# Designing a minibinder for a truncated hemoglobin

The target is a bacterial group 1 truncated hemoglobin.

Target sequence: MTQTVPDTRRLAPEADPATAPDHGGTATLYERLGGAYGICGAVDVLVDRLFANVKVNANEKVHEHHGNPANAAGYKFLVSAWSIEAAGGPKCYIGHDMQVAHEHLSIDEDGFNAVYFEIEATLHYLGVPEPETAEFMAIIESYRSMVVQA

Starting minibinder: PSEIRRALEEIREEIKTPPKNRLALIVLLHRLEKEVENADDEDMTPEEKSELMKEIRRLFIQVVLKMDARRRQQ

Computed backbone of the complex, before any changes:
């Protein structure tokens, strides 16, 4: 077979034999990110940062949603559930798929990138190791074509 | 608001033993979250909303932990 399938072996659940098991050799990304507690804590920080991010809020439809602080808790609920499932945890996401969830927002490439970089910055801020960060960011990137509509 | 508190208490009690339908608890928690979010200020103060949202989040995590334990045993 040719190389048309993405080579993700750096992100695969393989352990470096010379490294302690805390690198998560056979553990899912969900487990390596700290499970439900870790992911929910990270999402709490991320959502607060997204609501404050000027580039994210440059999209007026996004800004209308973020302008009501009461919306943060609901967003944290859905983003936590999505992130848990996306990272290989329990199938607990009960919202719309990413395309449907974002189709009314007219998100362009700049808007997607603003969120992408904020996610990456939040993971770095929280001290998430580079391998886990890269793996999660690859998942986020895989949704770009479903989310970007403008 | 008392109906929301009662529902949350029922979920809290149900998860003390292995619940049979964990996804249904997630759906219920999501519906309760929406009810709290949409409550008028005359029916529910911002402080009360914050308290209930924190409890909903705590219970969500507990249900996910129960789903995780069962998934690993399969």
């Amino acid at each position: 077979m040719t190389q048309t399938v993405p080579d993700t072996r750096r992100l695969a659940p393989e352990a470096d034999p010379a490294t302690a098991p805390d690198h998560g050799g056979t553990a899912t990304l969900y487990e390596r990110l700290g499970g439900a507690y870790g992911i929910c804590g990270a999402v709490d920080v991320l959502v607060d940062r997204l609501f404050a991010n000027v580039k994210v809020n440059a999209n007026e439809k996004v800004h209308e949603h973020h302008g009501n602080p009461a919306n943060a808790a609901g967003y944290k609920f859905l983003v936590s559930a999505w992130s848990i499932e996306a990272a290989g945890g329990p199938k607990c996401y009960i919202g719309h798929d990413m395309q449907v969830a974002h189709e009314h927002l007219s998100i362009d490439e700049d808007g997607f990138n603003a969120v992408y970089f904020e996610i990456e910055a939040t993971l770095h801020y929280l001290g998430v190791p580079e391998p886990e960060t890269a793996e999660f960011m690859a998942i986020i990137e895989s949704y770009r074509s479903m989310v970007v509509q403008a | 608001p008392s109906e929301i508190r009662r529902a949350l208490e029922e979920i809290r009690e149900e998860i003390k033993t292995p619940p049979k339908n964990r996804l249904a608890l997630i759906v219920l928690l999501h519906r309760l979250e929406k009810e709290v979010e949409n409550a008028d200020d005359e029916d529910m103060t911002p402080e009360e909303k914050s308290e209930l949202m924190k409890e909903i989040r705590r219970l969500f995590i507990q249900v996910v932990l129960k789903m995780d334990a069962r998934r690993r045993q399969q």

All structures and binding outcomes here come from a model, and none has been measured.

## Along the binder's third helix

Say we swap binder Met53 to Ile. Is a gain, a loss or no real change in binding predicted?

Result: A predicted gain. Both side chains rest against target Ala73, so branched, less flexible Ile may simply fit that spot better. Binder Arg72 also gains a salt bridge to target Glu31. We keep Ile53, and each new design builds on the best design so far.

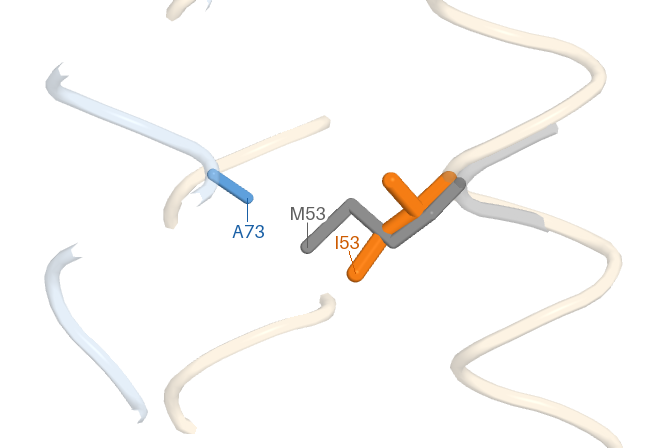
Met53 to Ile beside target Ala73, the old binder overlaid on the new pose, with the old side chain gray, the new one orange and target residues blue. Each close-up shows one of several predicted models, with close polar atoms joined by dashes; some don't hold up in repeat predictions, and the text doesn't count them.

Is a design with Arg57 to Leu, Asp68 to Ala and Ala69 to Glu expected to outperform the best design so far?

Result: No, it is predicted to underperform badly. Beforehand, binder Arg57 forms a salt bridge with target Asp44 and hydrogen bonds to Ser80 and the Cys40 backbone. Binder Asp68 meets target Tyr30 and Pro90, and binder Ala69 meets target Arg9. Afterward, the binder cannot be placed reliably, and we cannot single out one swap.

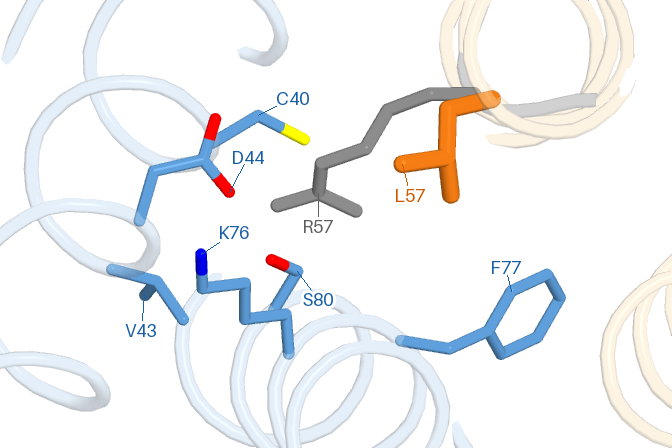
Arg57 to Leu, overlaid on the earlier pose, near target Cys40, Asp44 and Ser80.

Do His30 to Asn, Arg57 to Leu and Leu65 to Asp in the binder make the modelled association less stable?

Result: Yes, the modelled association is far less stable. Binder Asn30 keeps target Phe77 and Ile94 but loses Leu78. Binder Leu57 cannot make arginine's polar bonds, and binder Asp65 gives up the packing against target Tyr37. Any of these losses could contribute.

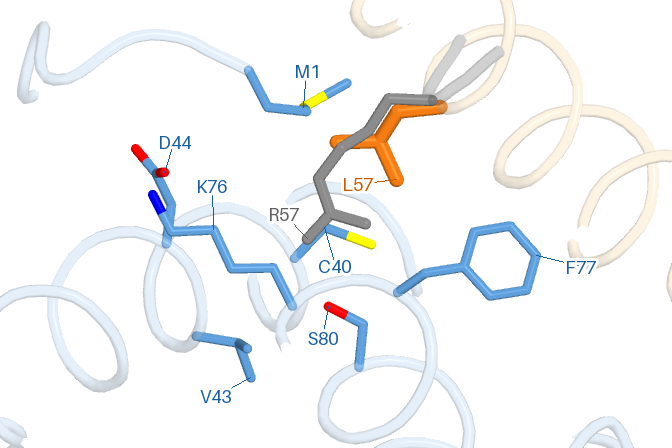
Arg57 to Leu among target Cys40, Asp44, Lys76 and Ser80.

What's the predicted verdict on binder Arg57 to His, Val64 to Gly and Met67 to Val?

Result: Unfavorable, with much weaker binding expected. No dependable pose emerges. His is probably too short to replace arginine's bonds, while the other swaps remove hydrophobic bulk that lay against target Pro90 and Cys92. Gly may also loosen the helix.

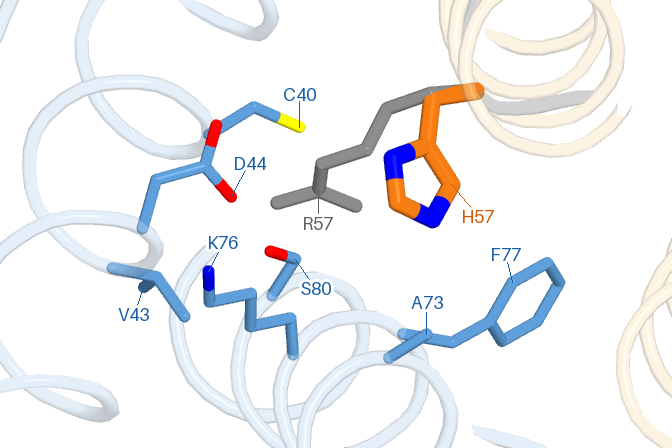
Arg57 to His, overlaid on the earlier pose, near target Cys40, Asp44 and Ser80.

How would you rate binder Asp68 to Ala on its own?

Result: Very harmful, by prediction. Ala only grazes target Tyr30 and Pro90, where Asp sits snugly. The binder shifts, and its Arg72 loses the salt bridge to target Glu31. A methyl group seems too small to hold this end of the helix in place.

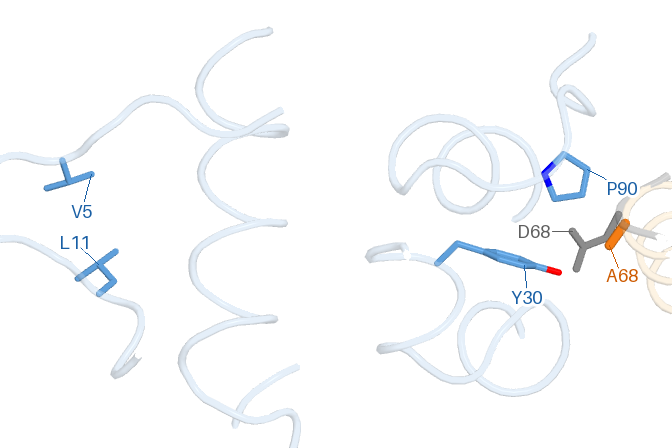
Asp68 to Ala beside target Tyr30 and Pro90.

## The second helix and the binder's C-terminal end

Say we swap binder Leu23 to Val, in helix 2. Should we expect a gain, a loss or no real change?

Result: No real change is predicted. Leu lies against target Cys92 and Ile94, whereas the shorter Val only brushes Lys91 and Ile94 in the same loop. That packing appears dispensable, but without a gain we keep Leu23.

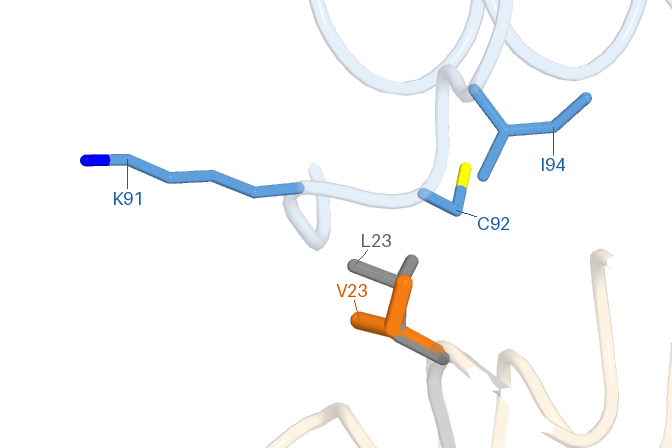
Leu23 to Val near target Lys91, Cys92 and Ile94.

Is binder Gln73 to Leu expected to outperform the best design so far?

Result: No, predicted performance is on par. At the end of helix 3, Gln scarcely reaches target Arg9, and Leu finds no lasting partner. A hydrophobic side chain presumably has nothing to bury here, and Gln73 stays.

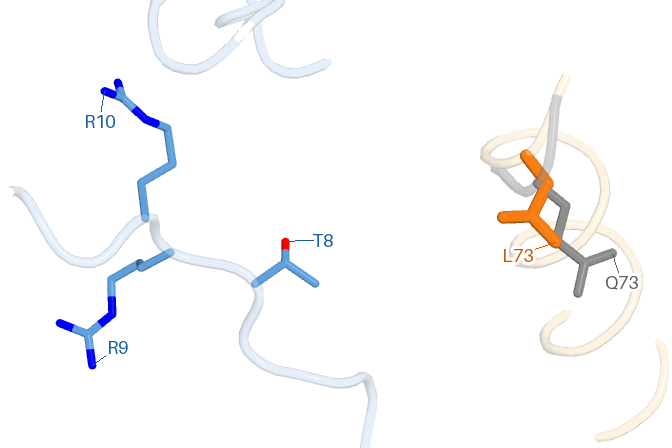
Gln73 to Leu near target Thr8, Arg9 and Arg10.

Does binder His30 to Met, in helix 2, make the modelled association less stable?

Result: Yes, far less stable in the model. Met retains target Phe77 and Ile94 but loses Leu78, as Asn did, and the binder moves. The flat histidine ring may fill this space in a way that neither replacement can.

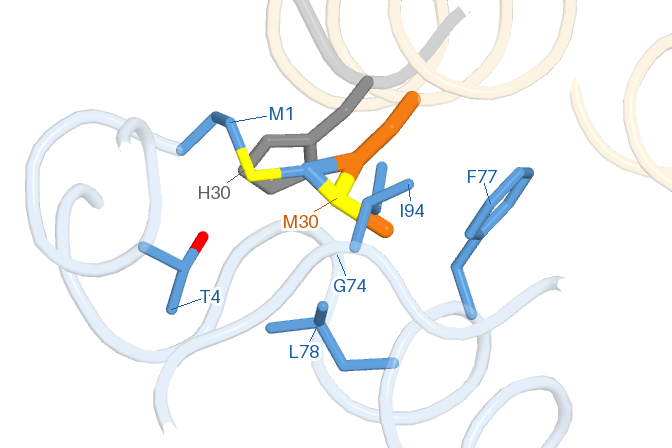
His30 to Met among target Phe77, Leu78 and Ile94.

What's the predicted verdict on binder Ala69 to His, in helix 3?

Result: Unfavorable, with much weaker computed binding. Ala sits against target Arg9, and with His the model cannot settle on a placement. The ring may crowd the target's N-terminal stretch, though there are no reliable new contacts to confirm it.

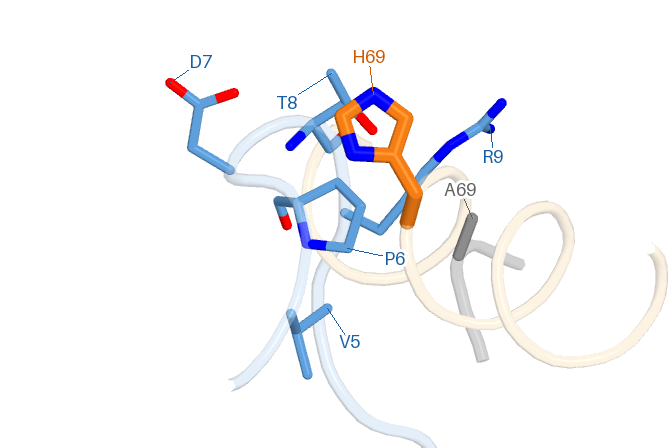
Ala69 to His, overlaid on the earlier pose, near target Val5 through Arg9.

## Around target Phe77 and Ile94

How would you rate binder Glu33 to Tyr, Pro46 to Asp and Ser50 to Val together?

Result: Beneficial, by prediction. In helix 2, binder Glu33 touches target Ala73 and hydrogen-bonds to the Gly74 backbone, whereas Tyr lays its ring against target Gly74, Phe77 and Leu78, a nonpolar patch. Binder positions 46 and 50, early in helix 3, previously had no steady partners. Now both reach target Ala70, and Asp46 hydrogen-bonds to target Asn68.

The binder shifts, its His30 gaining a hydrogen bond to the target Ile94 backbone as its Leu23 leaves that loop. The added contacts plausibly explain the gain, though no swap can take sole credit. All three join Ile53 in the best design so far.

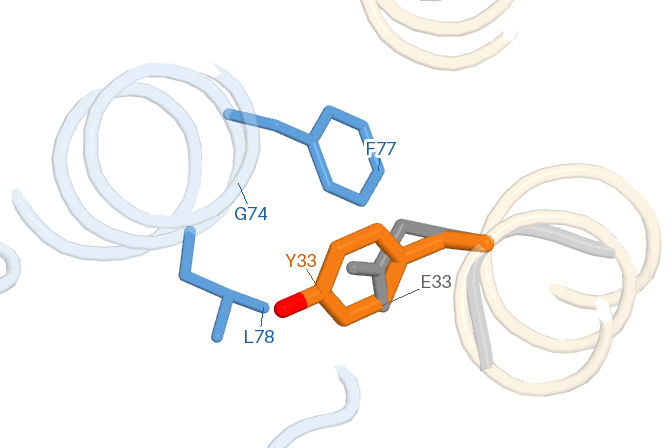
Glu33 to Tyr, the old binder overlaid on the new pose, beside target Gly74, Phe77 and Leu78.

Say we swap only binder Arg57 to Leu. Is the prediction a gain, a loss or no real change?

Result: A large predicted loss. Leu still touches target Phe77 but forfeits the salt bridge to Asp44 and the hydrogen bonds to Ser80 and the backbones of Cys40 and Lys76. Binder Asp46 also loses its contacts. Hydrophobic packing apparently cannot replace arginine's long, charged side chain.

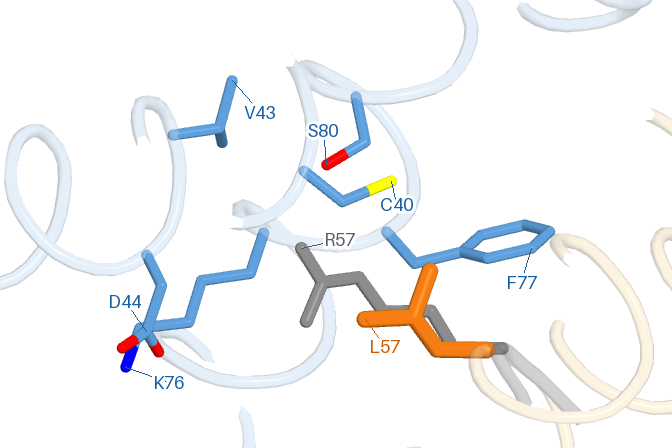
Arg57 to Leu among target Cys40, Asp44, Lys76, Phe77 and Ser80.

Is binder Val27 to Arg, in helix 2, expected to outperform the best design so far?

Result: No, it is predicted to underperform. Both residues contact target Ile94, but the pose changes. Binder His30 and Asp46 lose their hydrogen bonds, and binder Tyr33 leaves target Leu78. Compact, nonpolar Val probably suits an isoleucine partner better.

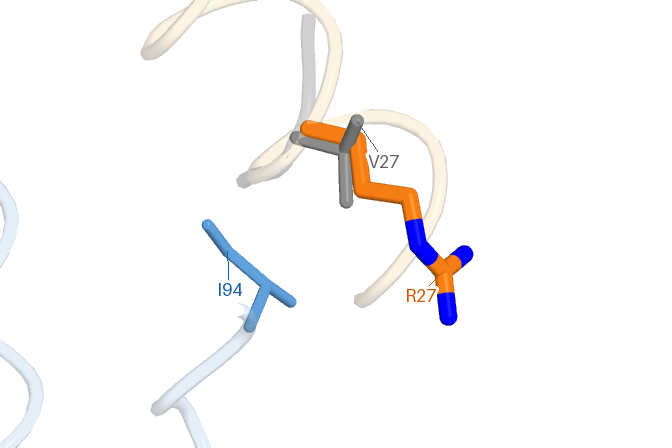
Val27 to Arg, the old binder overlaid on the new pose, beside target Ile94.

Do Leu23 to Met, Arg57 to Leu and Asp68 to Ala in the binder make the modelled association less stable?

Result: Yes, predicted stability falls sharply. Binder Met23 only skims the target, Leu57 again lacks the polar network, and Ala68 loses the hydrogen bond that Asp makes to target Tyr30. The latter two swaps are each damaging alone, so they probably account for the drop.

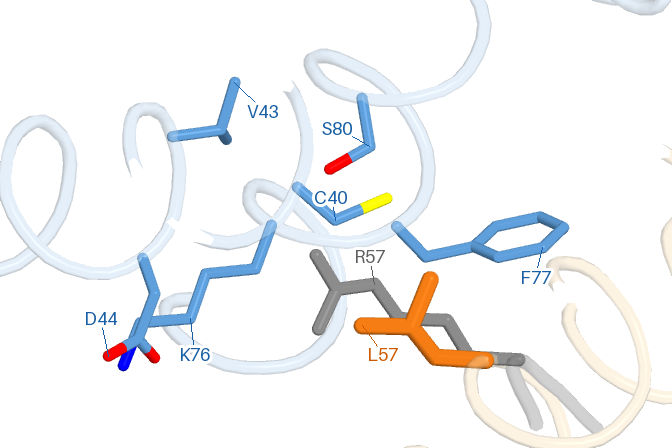
Arg57 to Leu near target Asp44, Phe77 and Ser80.

## The target's loops

What's the predicted verdict on binder Arg71 to Gln, late in helix 3?

Result: Unfavorable, with much weaker binding expected. Arg hydrogen-bonds to the target Gly88 backbone and lies along Gly89 and Pro90. The shorter Gln hardly reaches this loop, and the binder shifts, losing its His30 and Asp46 hydrogen bonds. Arginine's reach may steady the whole pose.

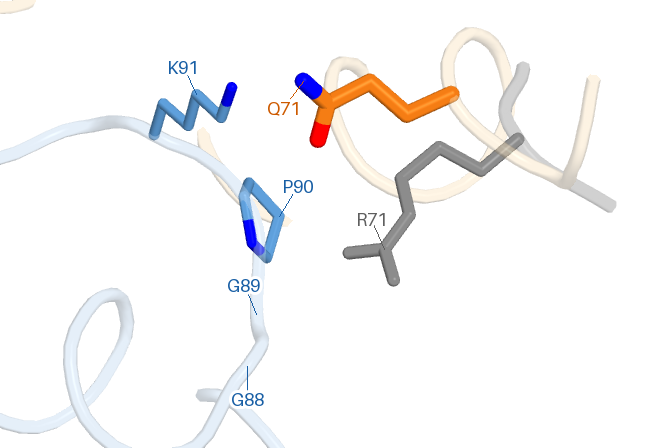
Arg71 to Gln beside target Gly88, Gly89, Pro90 and Lys91.

How would you rate binder Leu29 to Trp, Asp46 to Lys and Val64 to Glu together?

Result: Very harmful, by prediction. No trustworthy pose remains. Glu brings a charge to where binder Val64 nestles among target Ile84, Pro90 and Cys92. Lys reverses the charge facing target Asn68, and Trp adds bulk near target Phe77. Any of these could be responsible.

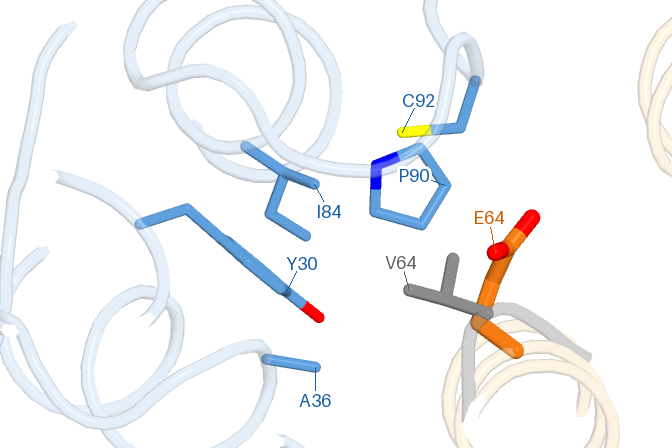
Val64 to Glu, overlaid on the earlier pose, among target Ile84, Pro90 and Cys92.

Say we swap binder Lys54 to Arg, in helix 3. Do we expect a gain, a loss or no real change?

Result: No real change is predicted. Neither side chain holds a contact with the target, and Lys54 stays. Notice that the hydrogen bond from binder Asp46 to target Asn68 disappears at no evident cost.

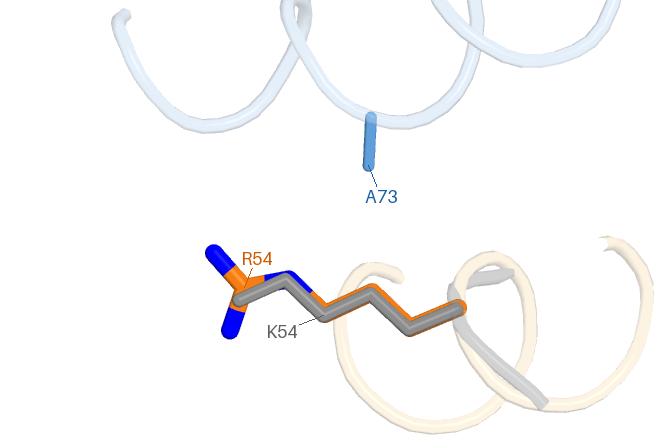
Lys54 to Arg near target Ala73.

Is binder Asp46 to Glu expected to outperform the best design so far?

Result: No, it is predicted to underperform badly. Glu keeps the charge but loses target Asn68 and Ala70. Binder His30 loses its hydrogen bond, and binder Tyr33 and Val50 lose packing, although helix 2 gains other contacts. Since the Asn68 bond just proved expendable, the longer side chain may instead be upsetting the wider fit.

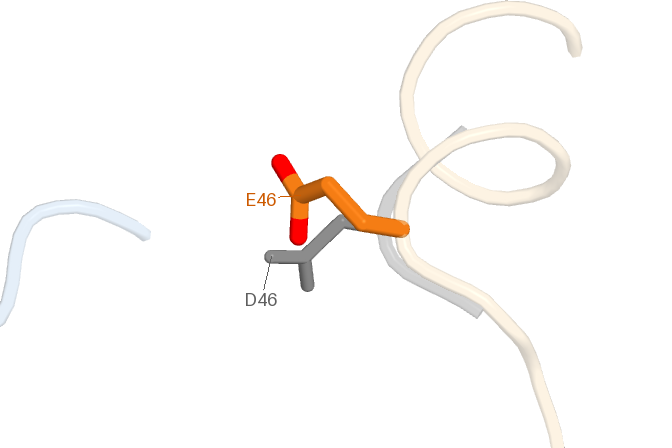
Asp46 to Glu, the old binder overlaid on the new pose, with no target residue near enough to draw.

Do His30 to Arg, Leu65 to Ile and Asp68 to Pro in the binder make the modelled association less stable?

Result: Yes, the modelled association is less stable. Binder Arg30 keeps the bond to the target Ile94 backbone but loses Phe77 and Tyr93, while binder Ile65 still meets target Tyr37. Binder Pro68 cannot hydrogen-bond to target Tyr30 and may distort its own helix. In the shifted pose, binder Arg70 gains bonds to target Glu85 and Gly88, but binder Arg71 loses packing. The swaps' effects cannot be separated.

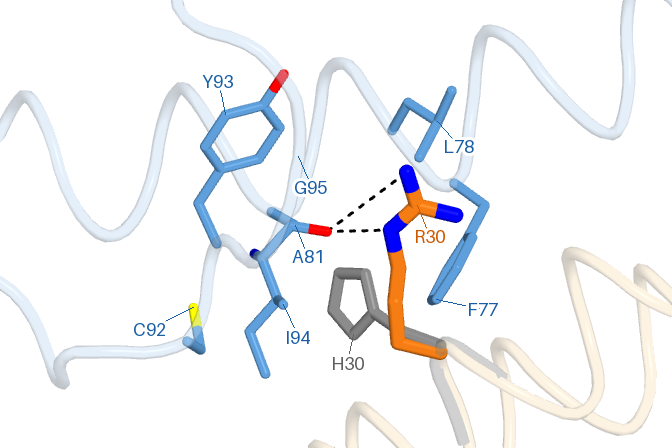
His30 to Arg among target Phe77, Tyr93 and Ile94.

## The whole interface

The best design overall carries Glu33 to Tyr, Pro46 to Asp, Ser50 to Val and Met53 to Ile. It is predicted to bind far better than the start, with a confidently modelled interface.

Final sequence: PSEIRRALEEIREEIKTPPKNRLALIVLLHRLYKEVENADDEDMTDEEKVELIKEIRRLFIQVVLKMDARRRQQ

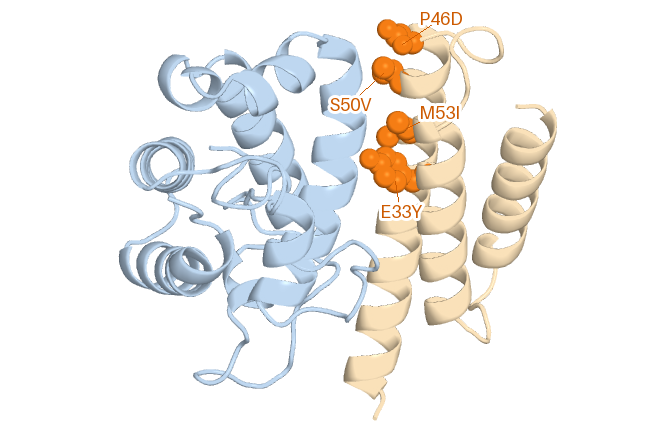
The final complex, with the target pale blue, the binder pale orange and side chains that differ from the start as orange spheres.

What does this target want from a binder? The predictions favor three polar anchors on binder helix 3: Arg57 for target Asp44, Ser80 and nearby backbone, Asp68 for target Tyr30, and Arg71 for the target's Gly88 loop. Near target Asn68 and Ala70, they prefer a short Asp at binder position 46.

On helix 2, they favor rings beside target Phe77, namely binder His30 and Tyr33, and a compact Val27 against target Ile94. Support for binder Tyr33 and Val50 comes only from a combined design. Binder Ile53 is preferred over Met against target Ala73. Binder Ile56, Phe60, Ile61, Val64, Leu65 and Met67 complete the modelled hydrophobic face, though none is tested alone, while binder positions 23, 54 and 73 tolerate the single swaps tried.

The predictions argue against shortening the polar anchors, replacing binder His30, lengthening Asp46, enlarging Ala69, or putting charged side chains against the target's nonpolar patches.